Side-chain substitutions in a minibinder against an FtsJ domain protein

An aspartate places a negative charge at the edge of a largely nonpolar patch of strands and loops on the target, a ribosomal RNA methyltransferase FtsJ domain-containing protein from Actinomycetota. A 93-residue minibinder is modelled against this patch. Every structure and every effect on binding here is a computer prediction, not a measurement.

Target sequence: MQLVTADLSFISITRVLPALIRACEQGGHLVLLVKPQFEAGKAEVSKGHGVITDPAIHDRVRQEVHSALIATGCDVLGWIDSPITGGDGNREFLVHATTDRPGFPA

Starting binder sequence: SFRRFFEAVLEKPKEGESAEEVAARNAEALREAGRELGSDEKRVERVARAIEKAGRKMGVEEFRQRLFAVAAHALIRMRSEEEFLRFLERALQ

In silico complex, binder last:
């Protein structure tokens, strides 16, 4: 089983998905730490002084990452809250995806 | 690293497999990974027993979600095998 993990700061994970997918063989797994403060808009982050507490923003961030994963050819197996908050108090989320779809791009 | 342990955590339960049975497999995978890495045997055993204890306290889906969250976070964020094991020990109490 191939496993790709990522923990990124100061960049949207959706921007690096092509590289992560290229590192992952067909039938591999991706487990990604999603940090809403690096996915949300500047105004949203600024409003909370770097901390995103609005559940609607959390939901939108998860949907955007989910859609990006689907668009790259992944199958999303699930989402779960990270058991630990970030150092700044931000909630973080884990997403589990696989490249086990027919026609997954190399 | 403990990536091979985490690969065992990702394996789907067999049909009818209980949380205790899944926990036993995952605990043994941790022991095996610890032996291969030369990790502190006493700490590995404490974590393995914590995994088994968690499997006795909840259903299979809840156990798998809990272990996945804790193990994935540790695998991604911890910088050493010792830190990985210490985190799991604390998080599974």
């Amino acid at each position: 089983m191939q496993l790709v993990t990522a923990d990124l700061s100061f960049i949207s994970i959706t921007r690096v998905l092509p590289a992560l997918i290229r590192a992952c063989e067909q039938g591999g797994h991706l487990v990604l730490l999603v940090k809403p403060q690096f996915e949300a808009g500047k105004a949203e982050v600024s409003k909370g002084h770097g901390v995103i507490t609005d559940p609607a923003i959390h939901d939108r961030v998860r949907q955007e990452v989910h859609s990006a994963l689907i668009a790259t050819g992944c199958d999303v197996l699930g989402w779960i809250d990270s058991p630990i908050t970030g150092g700044d108090g931000n909630r973080e989320f884990l997403v589990h995806a696989t490249t086990d779809r027919p026609g997954f791009p190399a | 690293s403990f990536r091979r342990f985490f690969e065992a955590v990702l394996e789907k339960p067999k049909e009818g497999e209980s949380a205790e049975e899944v926990a036993a497999r995952n605990a043994e995978a941790l022991r095996e990974a610890g032996r291969e890495l030369g990790s502190d045997e006493k700490r590995v055993e404490r974590v393995a027993r914590a995994i088994e204890k968690a499997g006795r306290k909840m259903g299979v889906e809840e156990f798998r979600q809990r272990l996945f969250a804790v193990a994935a976070h540790a695998l991604i964020r911890m910088r050493s095998e010792e830190e990985f094991l210490r985190f799991l020990e604390r998080a599974l109490q």

In the starting model, binder helix 1 lies against target M1, L3, H29, V31 and H96. Helix 4 crosses the strands and reaches both the aspartate, D7, and the target loop of S82, P83 and I84, which helix 5 also touches. Each mutant is made from the current lead, the best design up to that point, and is compared with it.

1. Q: Binder L75, on helix 4, only grazes target L3 and T5. What does L75→Y do? A: Predicted affinity increases, and the mutant becomes the current lead. Y75 now rests against both strand residues, probably because the longer aromatic side chain spans a gap that leucine leaves open. Elsewhere, binder R3 moves its hydrogen bond from the backbone of target L3 to that of M1, binder L10 gains target V31, and binder Q65 loses target I80.

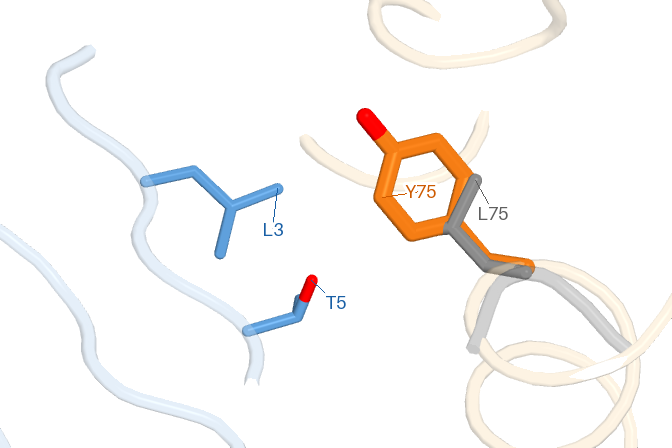
L75→Y beside target L3 and T5, with the old side chain in gray, the new one in orange and target residues in blue. In every panel, a dashed line is a polar contact in that particular model; the discussion ignores those that don't recur across predictions.

2. Q: Binder F68, on helix 4, lies against target V31, I80 and H96. How does F68→Q fare? A: It is strongly disfavored by the calculation, so F68 stays. The binder can no longer be placed reliably on the target. A flexible, polar amide is presumably a poor replacement for a broad ring covering this mostly nonpolar strand surface.

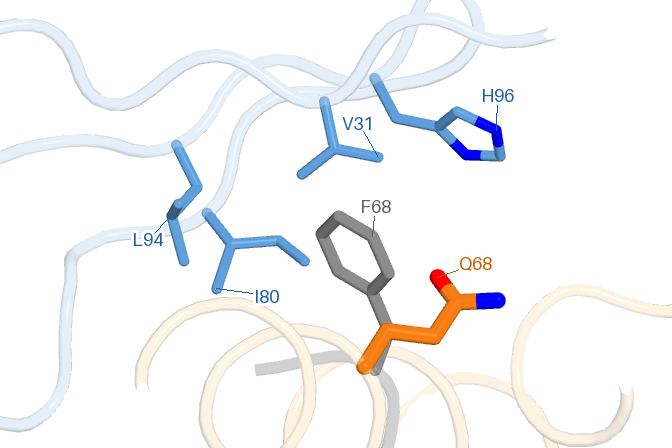
F68→Q with target V31, I80, L94 and H96.

3. Q: The methyl group of binder A69, on helix 4, touches target I80. What follows from A69→L? A: Predicted affinity decreases sharply, and alanine is kept. No dependable bound arrangement emerges, so there are no new contacts to read. The helix may pass too close to the target here to fit a larger side chain, even a hydrophobic one.

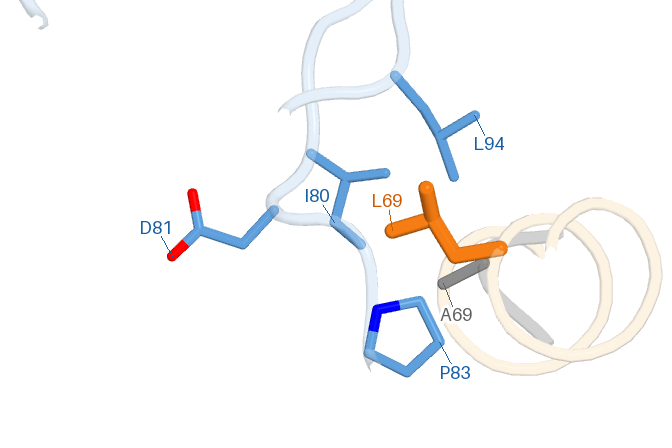
A69→L, overlaid on the earlier design's pose, with target I80, D81, P83 and L94.

4. Q: Binder L10, on helix 1, sits among target M1, L3, V31 and H96. What is the effect of L10→S? A: The mutant is far inferior by the score and is dropped. Its position on the target is uncertain. Serine is short and polar, and likely cannot supply the hydrophobic packing that holds this part of helix 1 against the strands.

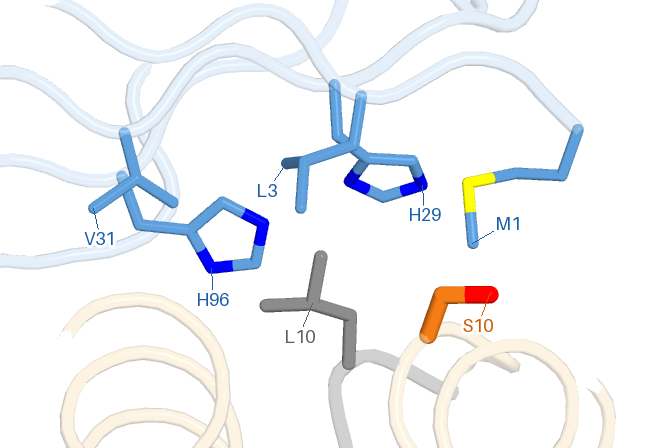
L10→S with target M1, L3, H29, V31 and H96.

5. Q: Binder R77, on helix 4, leans on target D7 and forms salt bridges with D7 and E92. What happens with R77→K? A: The calculation favors it, and K77 joins Y75 in the current lead. Lysine keeps the packing and the salt bridge with D7, but gives up E92 and comes near the like charge of target K35. These contacts do not explain the gain, though they suggest that the bridge to E92 is dispensable.

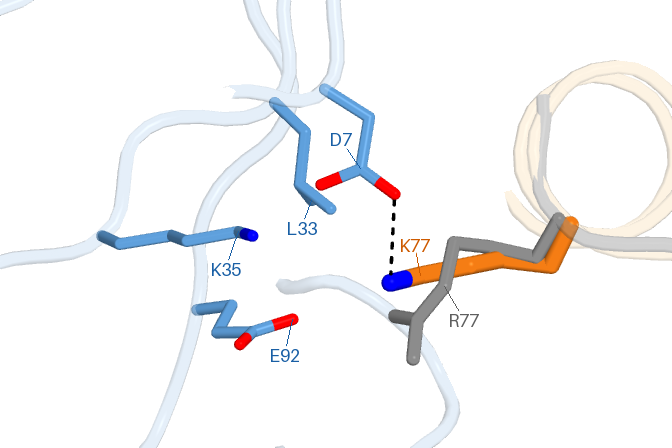
R77→K with target D7, L33, K35 and E92.

6. Q: Binder H73, on helix 4, hydrogen-bonds to target S82 and touches P83 and I84. How does H73→Y compare? A: Predicted affinity increases greatly, and Y73 is carried forward. Tyrosine stays against P83 and I84 without the hydrogen bond to S82. Its larger ring may cover these nonpolar loop residues better, although it finds no new partner that would account for so large a change.

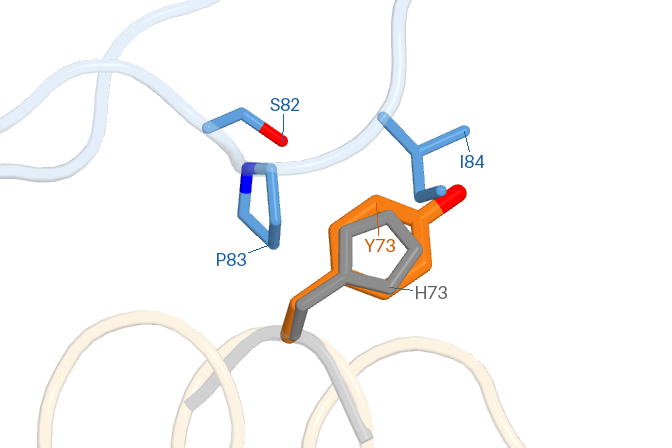
H73→Y with target S82, P83 and I84.

7. Q: In the current lead, binder L10 meets target M1, H29, V31 and H96. What comes of L10→H? A: The substitution is heavily disfavored by the calculation, and leucine remains. The prediction settles on no trustworthy complex. Histidine has much more bulk than serine, so size alone seems insufficient, and a flat, polar ring probably suits this spot poorly.

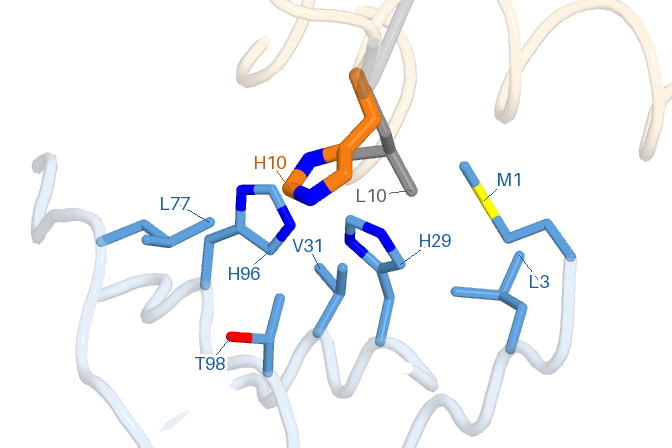
L10→H, overlaid on the earlier design's pose, with target residues including M1, H29, V31 and H96.

8. Q: Binder Y73 rests on target P83 and I84. Where does Y73→E leave the design? A: It is far inferior by the score, so the current lead is unchanged. Glutamate touches both loop residues and restores the hydrogen bond to target S82, but brings a negative charge close to target E92. Binder R3 also loses contact with target L3. Repulsion and the cost of partly burying a carboxylate likely outweigh the hydrogen bond.

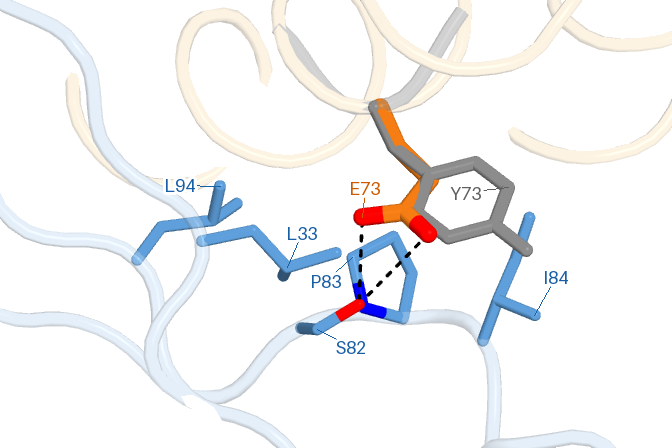
Y73→E with target L33, S82, P83, I84 and L94.

9. Q: The ring of binder F68 contacts target V31, I80 and H96. What does F68→I change? A: Predicted affinity decreases steeply, and F68 is retained. Isoleucine reaches only I80, while binder L10 loses target H29 and binder Y75 loses target L3. Taken with the glutamine mutant, this suggests that the position needs the reach and breadth of phenylalanine as well as its nonpolar character.

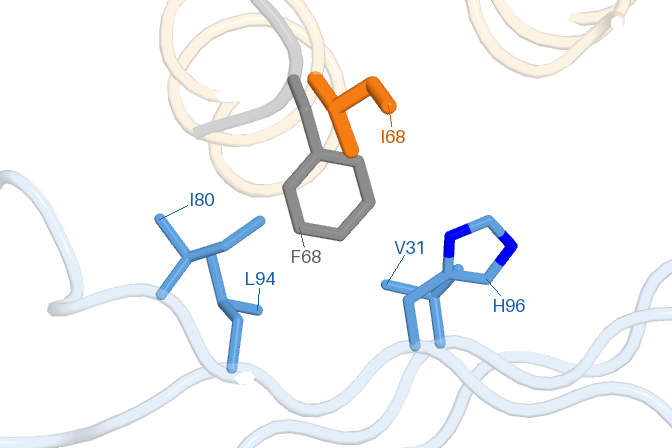
F68→I with target V31, I80, L94 and H96.

10. Q: Binder Y73 still lies on target P83 and I84. How is Y73→M judged? A: It is superior by the score, and M73 replaces tyrosine in the current lead. Methionine keeps P83 and I84 and adds target L33, S82 and L94, while binder F68 also gains L94. The flexible, unbranched side chain appears to slip between the loop and the strands, reaching nonpolar surface that the rings miss.

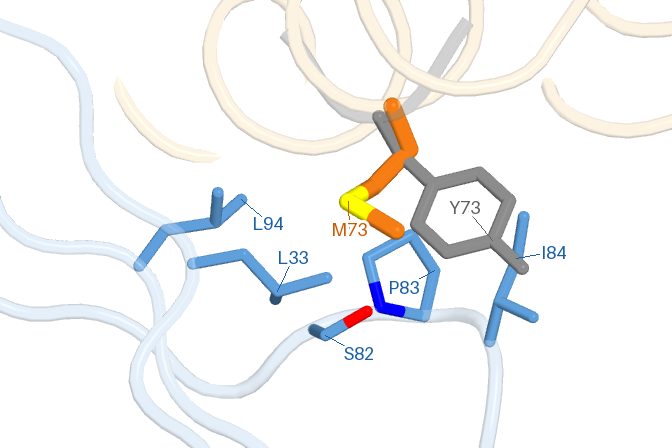
Y73→M with target L33, S82, P83, I84 and L94.

11. Q: Binder A69 now touches target I80 and P83. What is the result of A69→K? A: The calculation strongly disfavors it, and A69 stays. Lysine keeps only I80, and contacts change across the interface. Binder L10 trades target V31 for L3, binder R3 returns its hydrogen bond to the target L3 backbone, binder F68 loses target L94, and binder I76 gains target V31. As with leucine here, the likeliest cause is too much bulk where the helix runs close to the target.

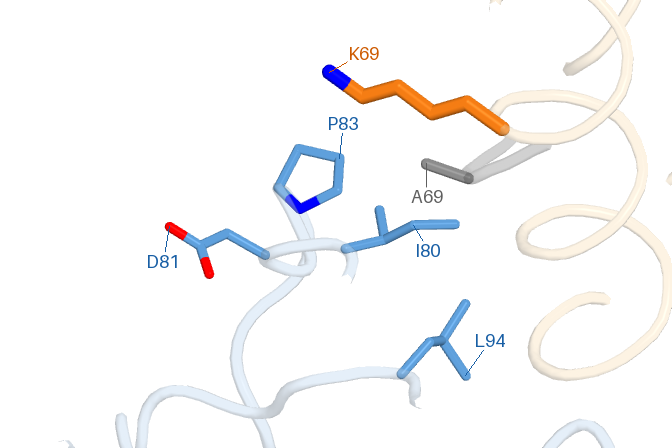
A69→K with target I80, D81, P83 and L94.

12. Q: Binder M73 contacts target L33, S82, P83, I84 and L94. How does M73→F turn out? A: There is a large decrease in predicted affinity, so methionine is kept. Phenylalanine touches only P83 and I84, while binder F68 loses target L94 and binder R3 loses target L3. A rigid ring probably cannot follow methionine toward the strands. Tyrosine has the same partners as phenylalanine, however, so the contacts do not fully explain the size of the drop.

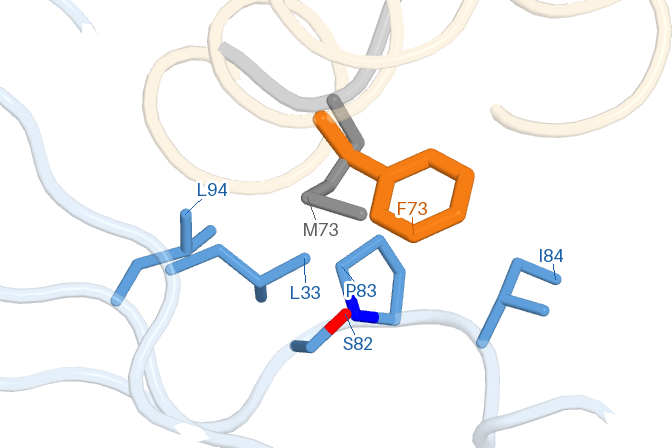
M73→F with target L33, S82, P83, I84 and L94.

13. Q: Binder L10 is bordered by target M1, H29, V31 and H96. What does L10→R bring? A: By the score, this mutant is far inferior, and it is set aside. No binding mode is predicted with confidence. Arginine has a hydrocarbon stem, but its charged tip would presumably be costly to bury among neighbors that offer no opposite charge.

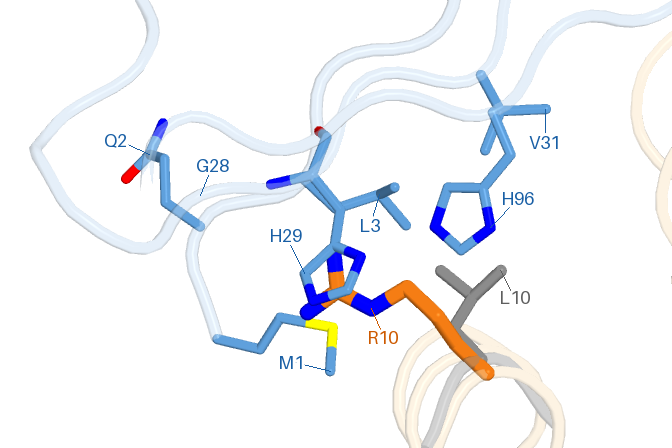
L10→R, overlaid on the earlier design's pose, with target residues including M1, H29, V31 and H96.

14. Q: Binder I76, on helix 4, sits against target T5 and D7. What happens with I76→G? A: Predicted affinity decreases by a wide margin, and I76 remains. Glycine hardly reaches T5, and the binder moves on the target. Binder F6 leaves target L3 and V31 for M1, binder R3 loses target L3, and binder R66 and F68 pick up target I80 and H29, respectively. Isoleucine probably helps seat the helix, and glycine may also make the helix itself less stable.

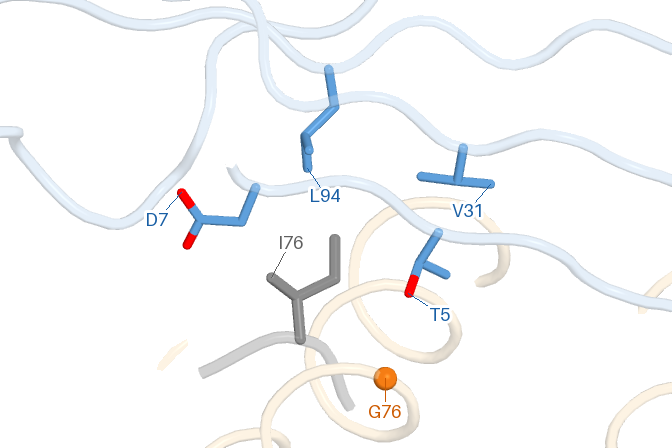
I76→G with target T5, D7, V31 and L94.

15. Q: With binder L10 touching target M1, H29, V31 and H96, how does L10→F fare? A: It is disfavored by the calculation, though less severely than the polar replacements, and leucine stays. Phenylalanine keeps those partners and adds target L3, but binder F68 loses target L94. A hydrophobic side chain seems enough to preserve the binding mode, while the larger ring may disturb the packing nearby. An added contact need not mean a better fit.

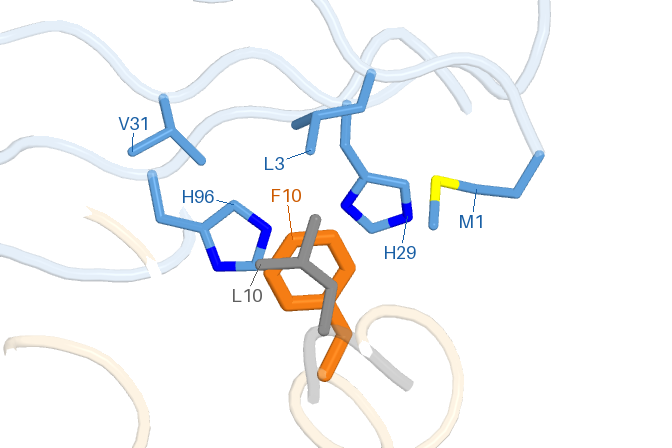
L10→F with target M1, L3, H29, V31 and H96.

16. Q: Binder F6, on helix 1, lies over target L3 and V31. What is the effect of F6→L? A: Predicted affinity is essentially unchanged, and the current lead keeps F6. Leucine touches L3 alone. Binder K77 gains target I84, while binder L10 loses target H29 and binder Y75 loses target L3. The position appears to accept a smaller hydrophobic side chain, with no particular need for a ring.

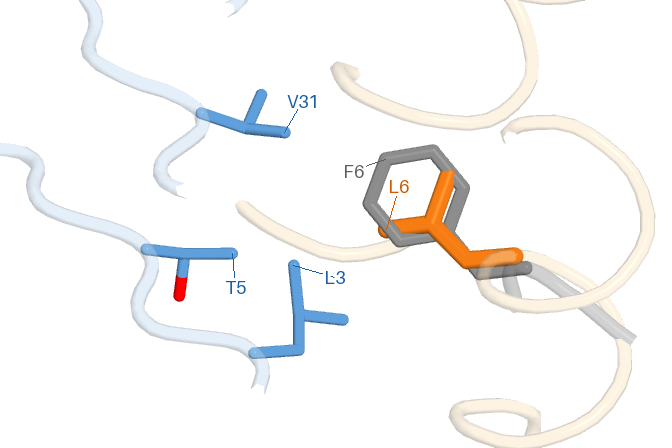
F6→L with target L3, T5 and V31.

17. Q: Binder F87 extends from helix 5 to target I84. How does F87→V compare? A: The mutant is inferior by the score and is not carried forward. Valine makes no consistent contact with the target, although binder L10 gains target L3 elsewhere. The shorter side chain likely cannot span the distance from helix 5, leaving I84 less well covered.

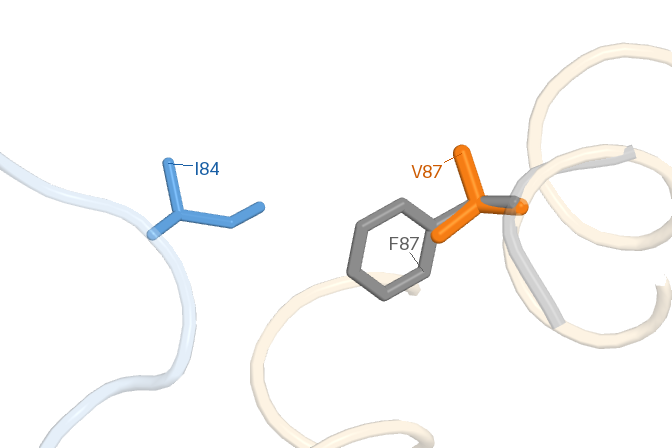
F87→V with target I84.

18. Q: Binder L10 contacts target M1, H29, V31 and H96 in a lead that now carries M73 and K77. What does L10→S do in this setting? A: It is again strongly disfavored by the calculation, and L10 is retained. The binder once more has no reliable placement. The gains along helix 4 apparently cannot make up for the loss of hydrophobic packing on helix 1.

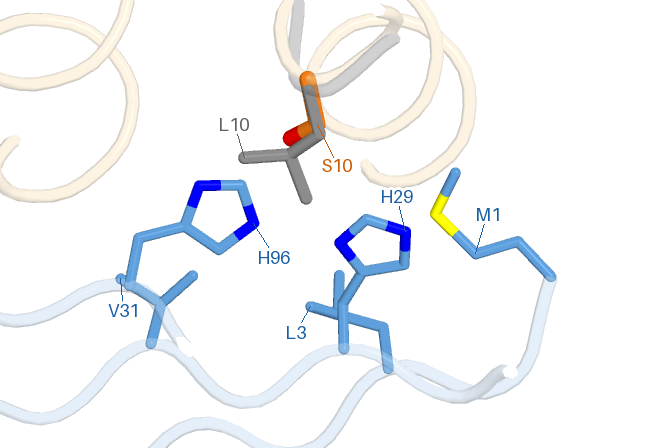
L10→S, overlaid on the earlier design's pose, with target M1, L3, H29, V31 and H96.

The best design overall is mutant 10, which differs from the start by H73→M/L75→Y/R77→K. It is far superior to the starting binder by the score, and its interface is predicted with confidence.

Final binder sequence: SFRRFFEAVLEKPKEGESAEEVAARNAEALREAGRELGSDEKRVERVARAIEKAGRKMGVEEFRQRLFAVAAMAYIKMRSEEEFLRFLERALQ

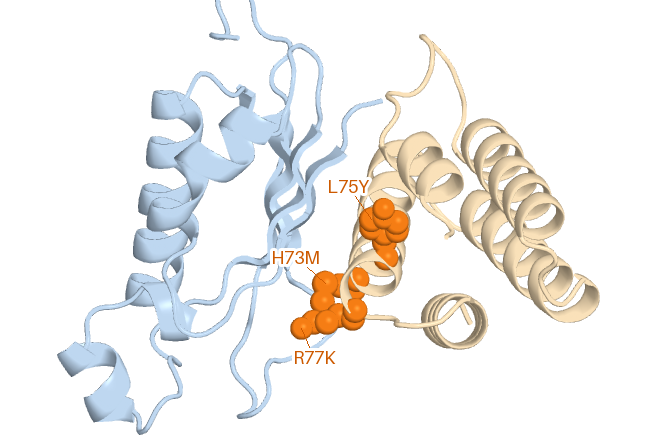
The whole final complex, with the target in pale blue, the binder in pale orange and the side chains that differ from the start as orange spheres.

Against this target, the predictions favor a mostly hydrophobic face with closely matched shapes. Binder L10 and F68 appear to anchor it around target V31 and H96, with leucine preferred at 10 and a broad ring at 68. Position 69 does best with a small alanine beside target I80, while position 76 benefits from the bulk of isoleucine over target T5 and D7. At 73, flexible methionine is the best residue tried, linking the target's P83 and I84 loop to L33 and L94. Around this core, the calculation favors tyrosine at 75 against target L3 and T5, lysine at 77 paired with target D7, and phenylalanine at 87 reaching target I84. Position 6 accepts either phenylalanine or leucine.

On the binder, the predictions argue against polar or charged residues at 10, and less strongly against phenylalanine there. They also disfavor glutamine or isoleucine at 68, large side chains at 69, glutamate or phenylalanine at 73, glycine at 76 and a short side chain such as valine at 87.